Substitutions in a minibinder against a cupin domain-containing protein

The target was a cupin domain-containing protein, of which the sequence below may represent a single domain. The site combined strands, bearing aromatic and other nonpolar side chains, with loops rich in polar and charged residues. The binder was an 81-residue helical minibinder. All structures and changes in binding were computational predictions, and none was confirmed by measurement.

Target: MQIVEKAGTHGSFKGDAKIFSGEVKVEMMFKANEWRNFSGGLVEFSKGARSAWHTHPKGQTLIVTEGEIITKAEGQKAIIAKKGDVISCPVGVKHFHGASDTSAGAHIALTSEINGKNVEWLELVSDEEYEKALKEARN

Starting binder: DSEELEREIREAIEELEEAMENGDLNELDNAHFQATQFASYVNYYIRKNPDVSEEFREAARRFEEVIKEAKEEIKRRRRRQ

In the starting model, binder helix 2 formed most of the interface, while helix 1 reached target K18. Each variant was made from, and compared with, the best design so far, termed the parent.

Variant 1. The substitutions E6A and R7E were predicted to be harmless together. Neither helix 1 position made a steady contact with the target before or after, which probably explained the tolerance. Binder L5 lost its packing against target K18 at no apparent cost. The parent was kept.

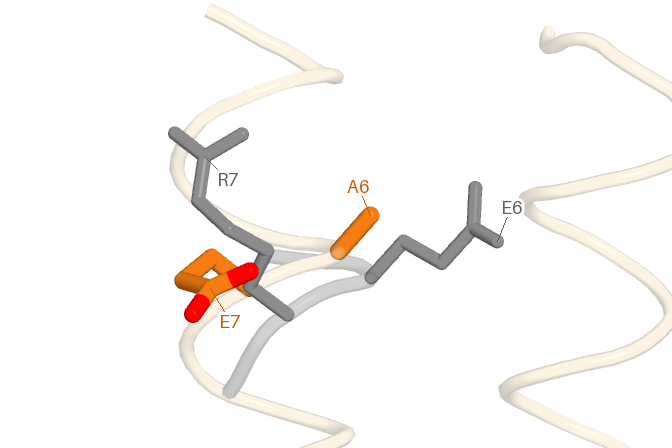
E6A and R7E, with old side chains gray and new ones orange; target residues, blue in the close-ups, are too distant to appear here. Dashes in these pictures mark polar contacts in a single prediction; the text counts only contacts that most of the models share.

Variant 2. With E8P and Y44N, the design came out far behind in the prediction. In the parent, E8 (helix 1) formed a salt bridge with target K18, and Y44 (helix 2) lay against target W121 and L122. The variant could not be placed reliably on the target. Proline removes the charge and disrupts helices, while asparagine offers little packing surface, so either might have been responsible. Both were discarded.

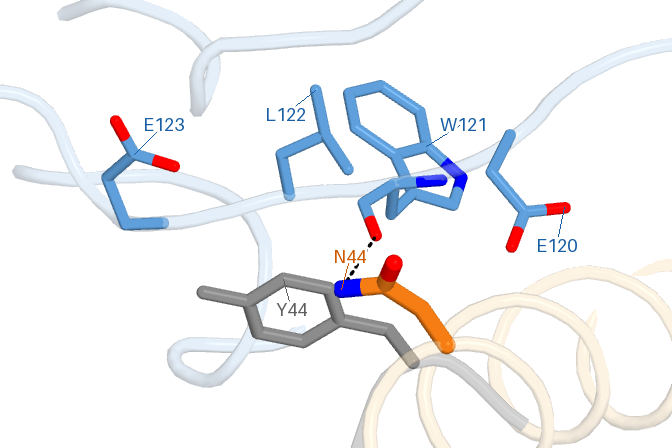
Y44N beside target E120, W121, L122 and E123.

Variant 3. E8Y gave a poorer predicted binder and was rejected. The binding geometry became uncertain, leaving the tyrosine's contacts unknown. A neutral ring cannot replace the salt bridge to target K18, which suggested that the glutamate's charge was useful.

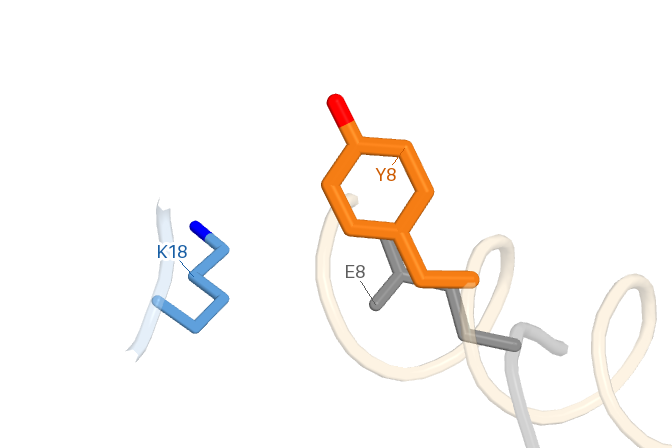
E8Y beside target K18.

Variant 4. Q34Y, in helix 2, was predicted to be harmful. The glutamine had rested against target F13. Although aromatic rings often pack well together, no dependable complex emerged, perhaps because the rigid tyrosine fitted less easily. Q34 was retained.

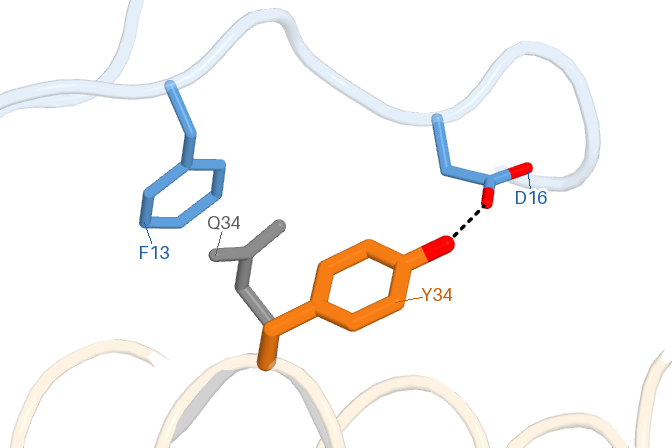
Q34Y near target F13 and D16.

Variant 5. The combination of E8D and Y44R came out behind in the prediction and was dropped. Its placement on the target was unresolved. Aspartate kept the charge but may have been too short to reach target K18, while arginine removed the ring that had packed against target W121 and L122. The two effects could not be separated.

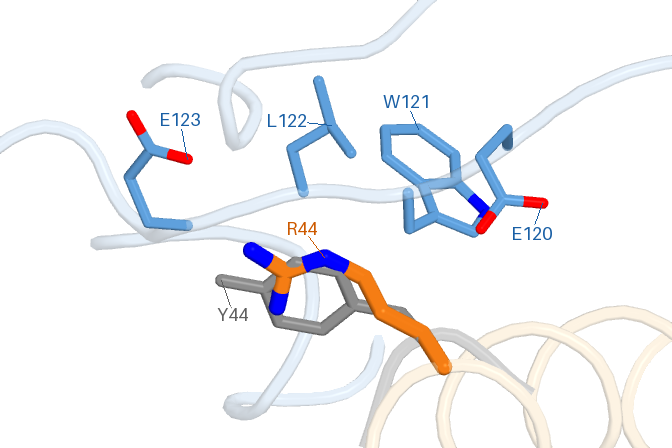
Y44R beside target E120, W121, L122 and E123.

Variant 6. Y41R, in helix 2, yielded a poorer predicted binder. The tyrosine had covered target K18 and I19, and the variant lacked a reliable binding geometry. Arginine plausibly gave up nonpolar packing while bringing positive charge close to the target lysine. The parent was unchanged.

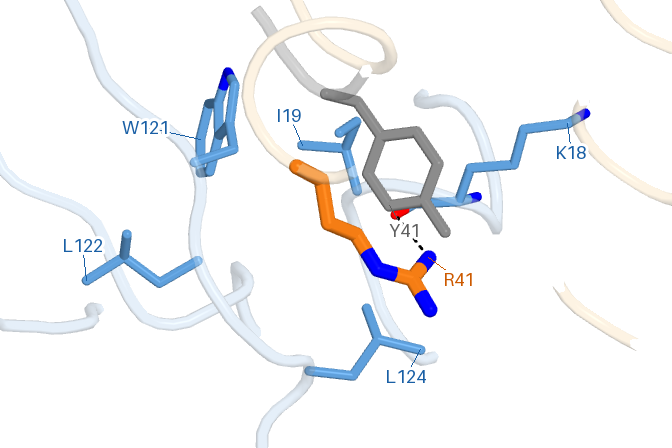
Y41R among target K18, I19, W121, L122 and L124.

Variant 7. F38K, in helix 2, yielded a much better predicted binder. The phenylalanine had leaned on target K18, whereas the lysine formed a salt bridge with target D16. Target K18 also gained a salt bridge with binder E4 and lost its packing with binder L5. A flexible, positive side chain apparently suited this charged loop better than a hydrophobic ring. This variant became the parent.

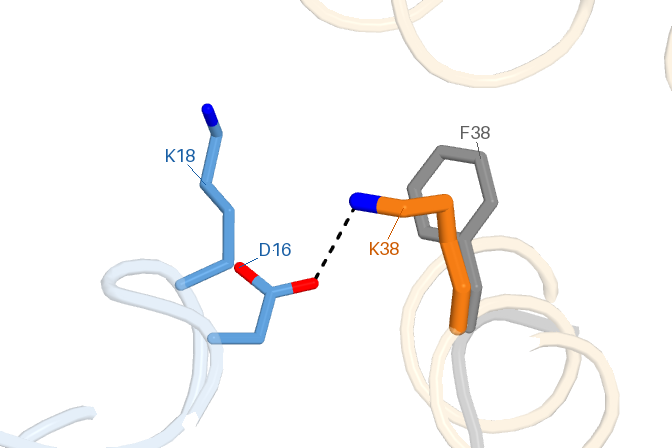
F38K beside target D16 and K18.

Variant 8. K71Y, in helix 3, was predicted to be helpful and was carried forward. The lysine had only grazed target G116, but the tyrosine packed against target N115 and G116. Glycine leaves the backbone exposed, which probably favored a flat ring. Binder H32 also settled against target G116, and binder N30 and Q37 gained hydrogen bonds to target K31 and N118, respectively. The salt bridges of binder E4 and K38 were lost, as was the hydrogen bond from binder N26 to the target T9 backbone, so the gain may have reflected a wider adjustment.

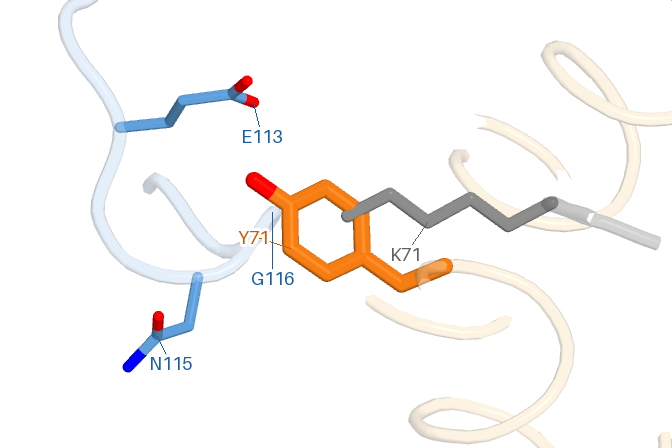
K71Y near target E113, N115 and G116.

Variant 9. Q37N, in helix 2, came out about level in the prediction. The shorter amide kept the hydrogen bond to target W121 but lost that to target N118, suggesting that the former mattered more. Other changes may have compensated: binder L5 packed against target K18, binder N26 packed against target H10, and the salt bridge from binder K38 to target D16 returned. Q37 was kept.

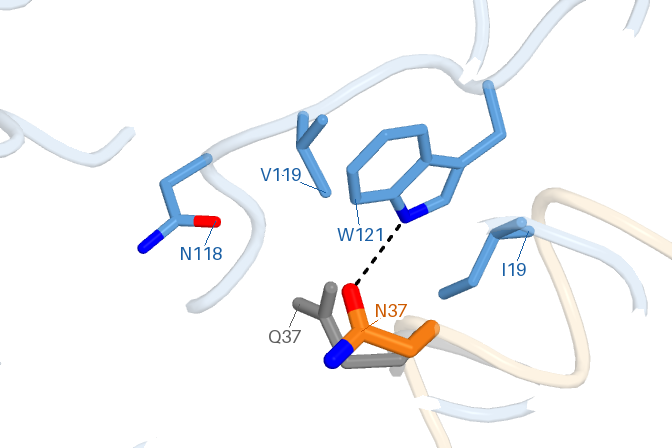
Q37N among target I19, N118, V119 and W121.

Variant 10. N26F, in helix 2, came out behind in the prediction and was not adopted. A hydrogen bond to target H10 gave way to packing against the same residue, and binder N30 lost its hydrogen bond to the backbone of that histidine. Nonpolar contact seemed a poor exchange for polar pairing at this loop.

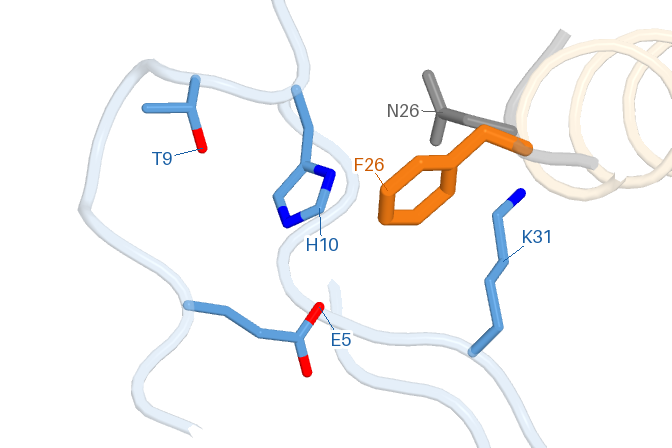
N26F near target E5, T9, H10 and K31.

Variant 11. K38R was predicted to be harmless, though no improvement, and lysine stayed. In this parent, K38 made only marginal contact with target D16, and the arginine had no steady partner. Binder N26 gained packing against target H10. The earlier benefit at position 38 may therefore have come from general charge complementarity, or from removing phenylalanine, more than from a fixed salt bridge.

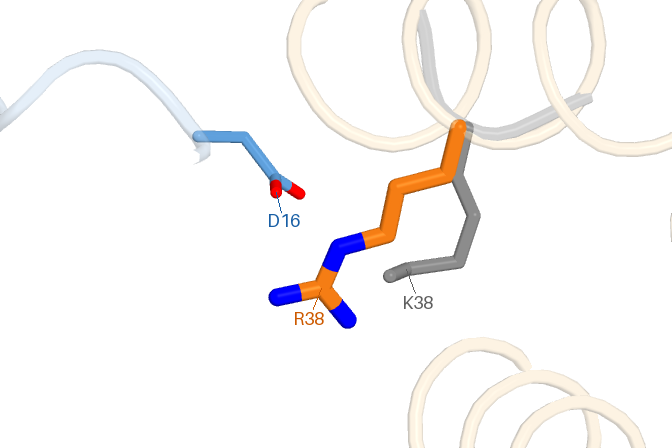
K38R near target D16.

Variant 12. E64Y, in helix 3, made a poorer predicted binder and was rejected. The glutamate's salt bridge with target K117 disappeared, and the tyrosine found no lasting contact. Binder S40 gained packing against target V119, but binder E8 moved near the like-charged target D16. Loss of the charge pair was the simplest explanation.

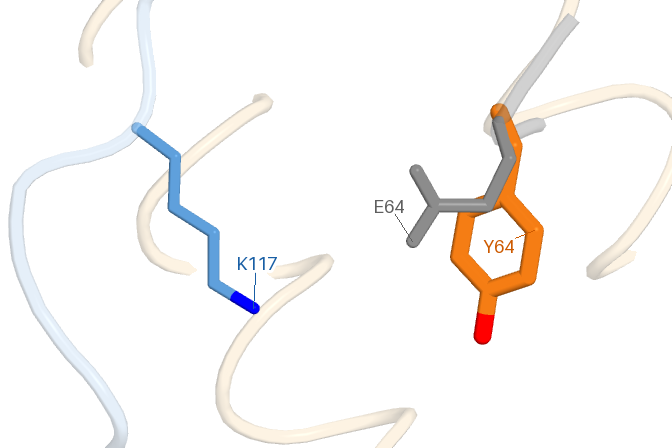
E64Y beside target K117.

Variant 13. Y44R together with R78F was predicted to be very harmful. R44 preserved the tyrosine's packing against target L122 and E123 and added a salt bridge to the latter. In helix 3, F78 still touched target N33 but lost the arginine's hydrogen bond to the target A32 backbone. Binder Q37 lost its hydrogen bonds to target N118 and W121, and binder S40 its bond to the target V119 backbone. These losses apparently outweighed the gains, which included binder Q37 packing against target I19 and binder K38 pairing with target D16. Neither substitution could be blamed alone, and neither was kept.

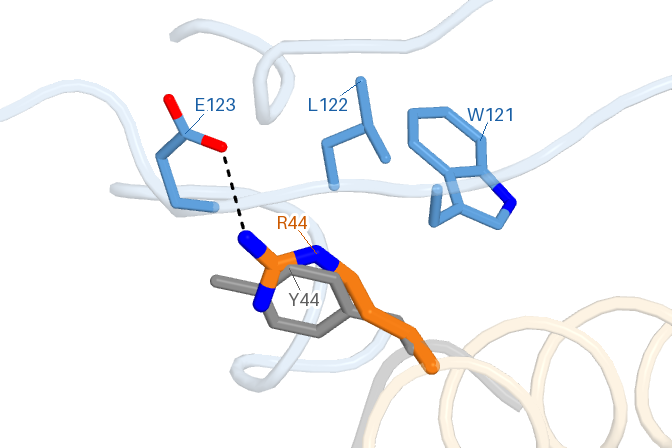
Y44R beside target W121, L122 and E123.

Variant 14. Q37F left the design far behind in the prediction. The ring packed against target F13, I19, V119 and W121, but could not reproduce the glutamine's hydrogen bonds to target N118 and W121. Binder E8 also approached the like-charged target D16. Since asparagine had been tolerated, the position appeared to need a compact hydrogen-bonding group despite its largely nonpolar surroundings. The parent was retained.

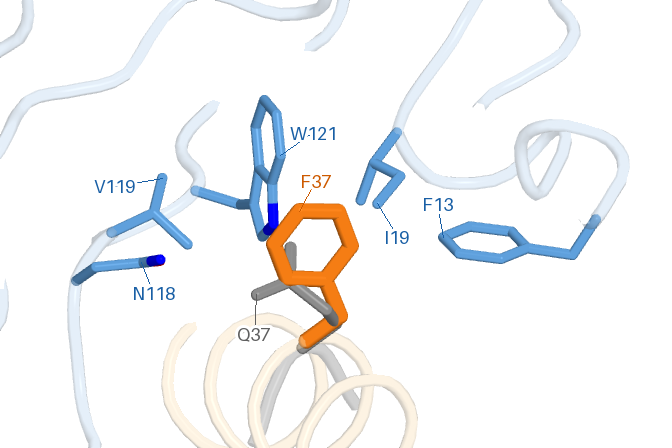
Q37F among target F13, I19, N118, V119 and W121.

Variant 15. D29E with R78Q produced a better predicted binder, and both were carried forward. E29 (helix 2) packed against target K31 as the aspartate had. Q78 likewise preserved the hydrogen bond to the target A32 backbone and the packing against target N33. Binder N26 gained packing against target H10. These nearly unchanged contacts did not clearly explain the gain, and neither substitution was tested alone.

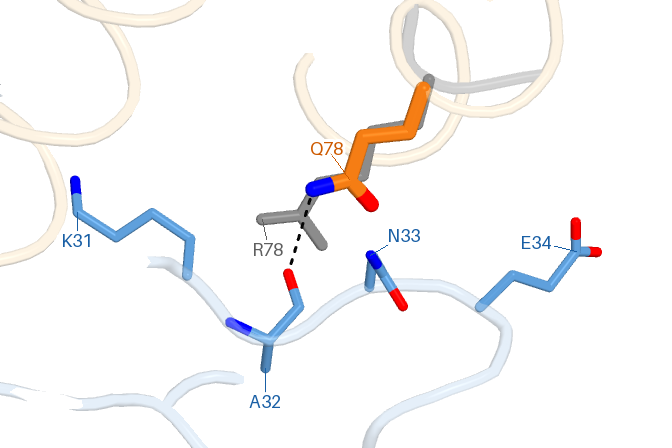
R78Q near target K31, A32, N33 and E34.

Variant 16. K75R, in helix 3, came out roughly even in the prediction and was not adopted. The lysine had no steady target contact, whereas the arginine packed against target E34 and formed a salt bridge with it. Binder Y71, however, lost a hydrogen bond that it made to the target G116 backbone in the parent, possibly cancelling the benefit.

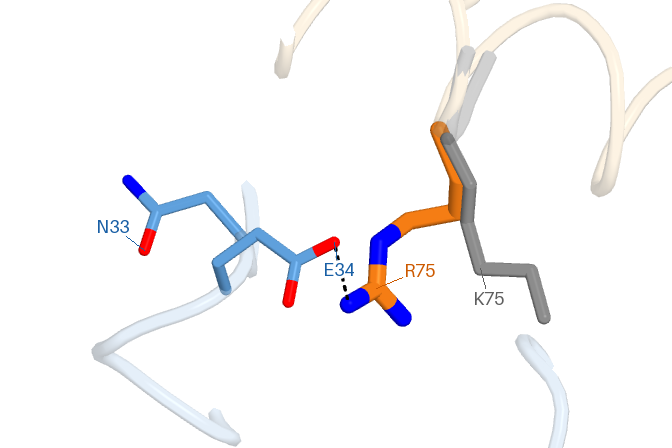
K75R beside target N33 and E34.

The best design was variant 15, carrying D29E, F38K, K71Y and R78Q. It was a much better predicted binder than the starting design, and its interface was modelled with confidence.

Final binder: DSEELEREIREAIEELEEAMENGDLNELENAHFQATQKASYVNYYIRKNPDVSEEFREAARRFEEVIKEAYEEIKRRQRRQ

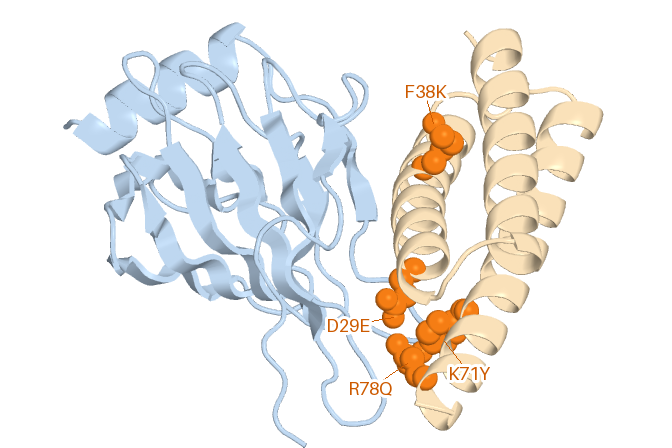
The final complex, with the target pale blue, the binder pale orange and side chains that differ from the start shown as orange spheres.

Overall, the predictions favored a binder whose helix 2 combined aromatic packing with hydrogen bonding. Binder Y41 covered target K18 and I19, Y44 lay on target L122 and E123, and F33, which was never varied, met target F13 and M28. Among these rings, the models favored an amide at binder position 37 for target W121 and glutamine at 34 against target F13. Binder S40, also unvaried, bonded to the backbone of target V119 and W121, while binder N26 and N30 engaged target H10.

Around this core, the predictions favored glutamates at binder positions 8 and 64, facing target K18 and K117, a basic residue at 38, and tyrosine at 71 against target N115 and G116. Binder E29 and Q78 were supported only as a pair. The predictions argued against replacing binder Y41 or, less certainly, Y44, and against introducing aromatic rings at binder positions 8, 26, 34, 37 and 64. A ring was predicted to help where it added packing at a barely engaged position, and to harm where it displaced a hydrogen bond or salt bridge.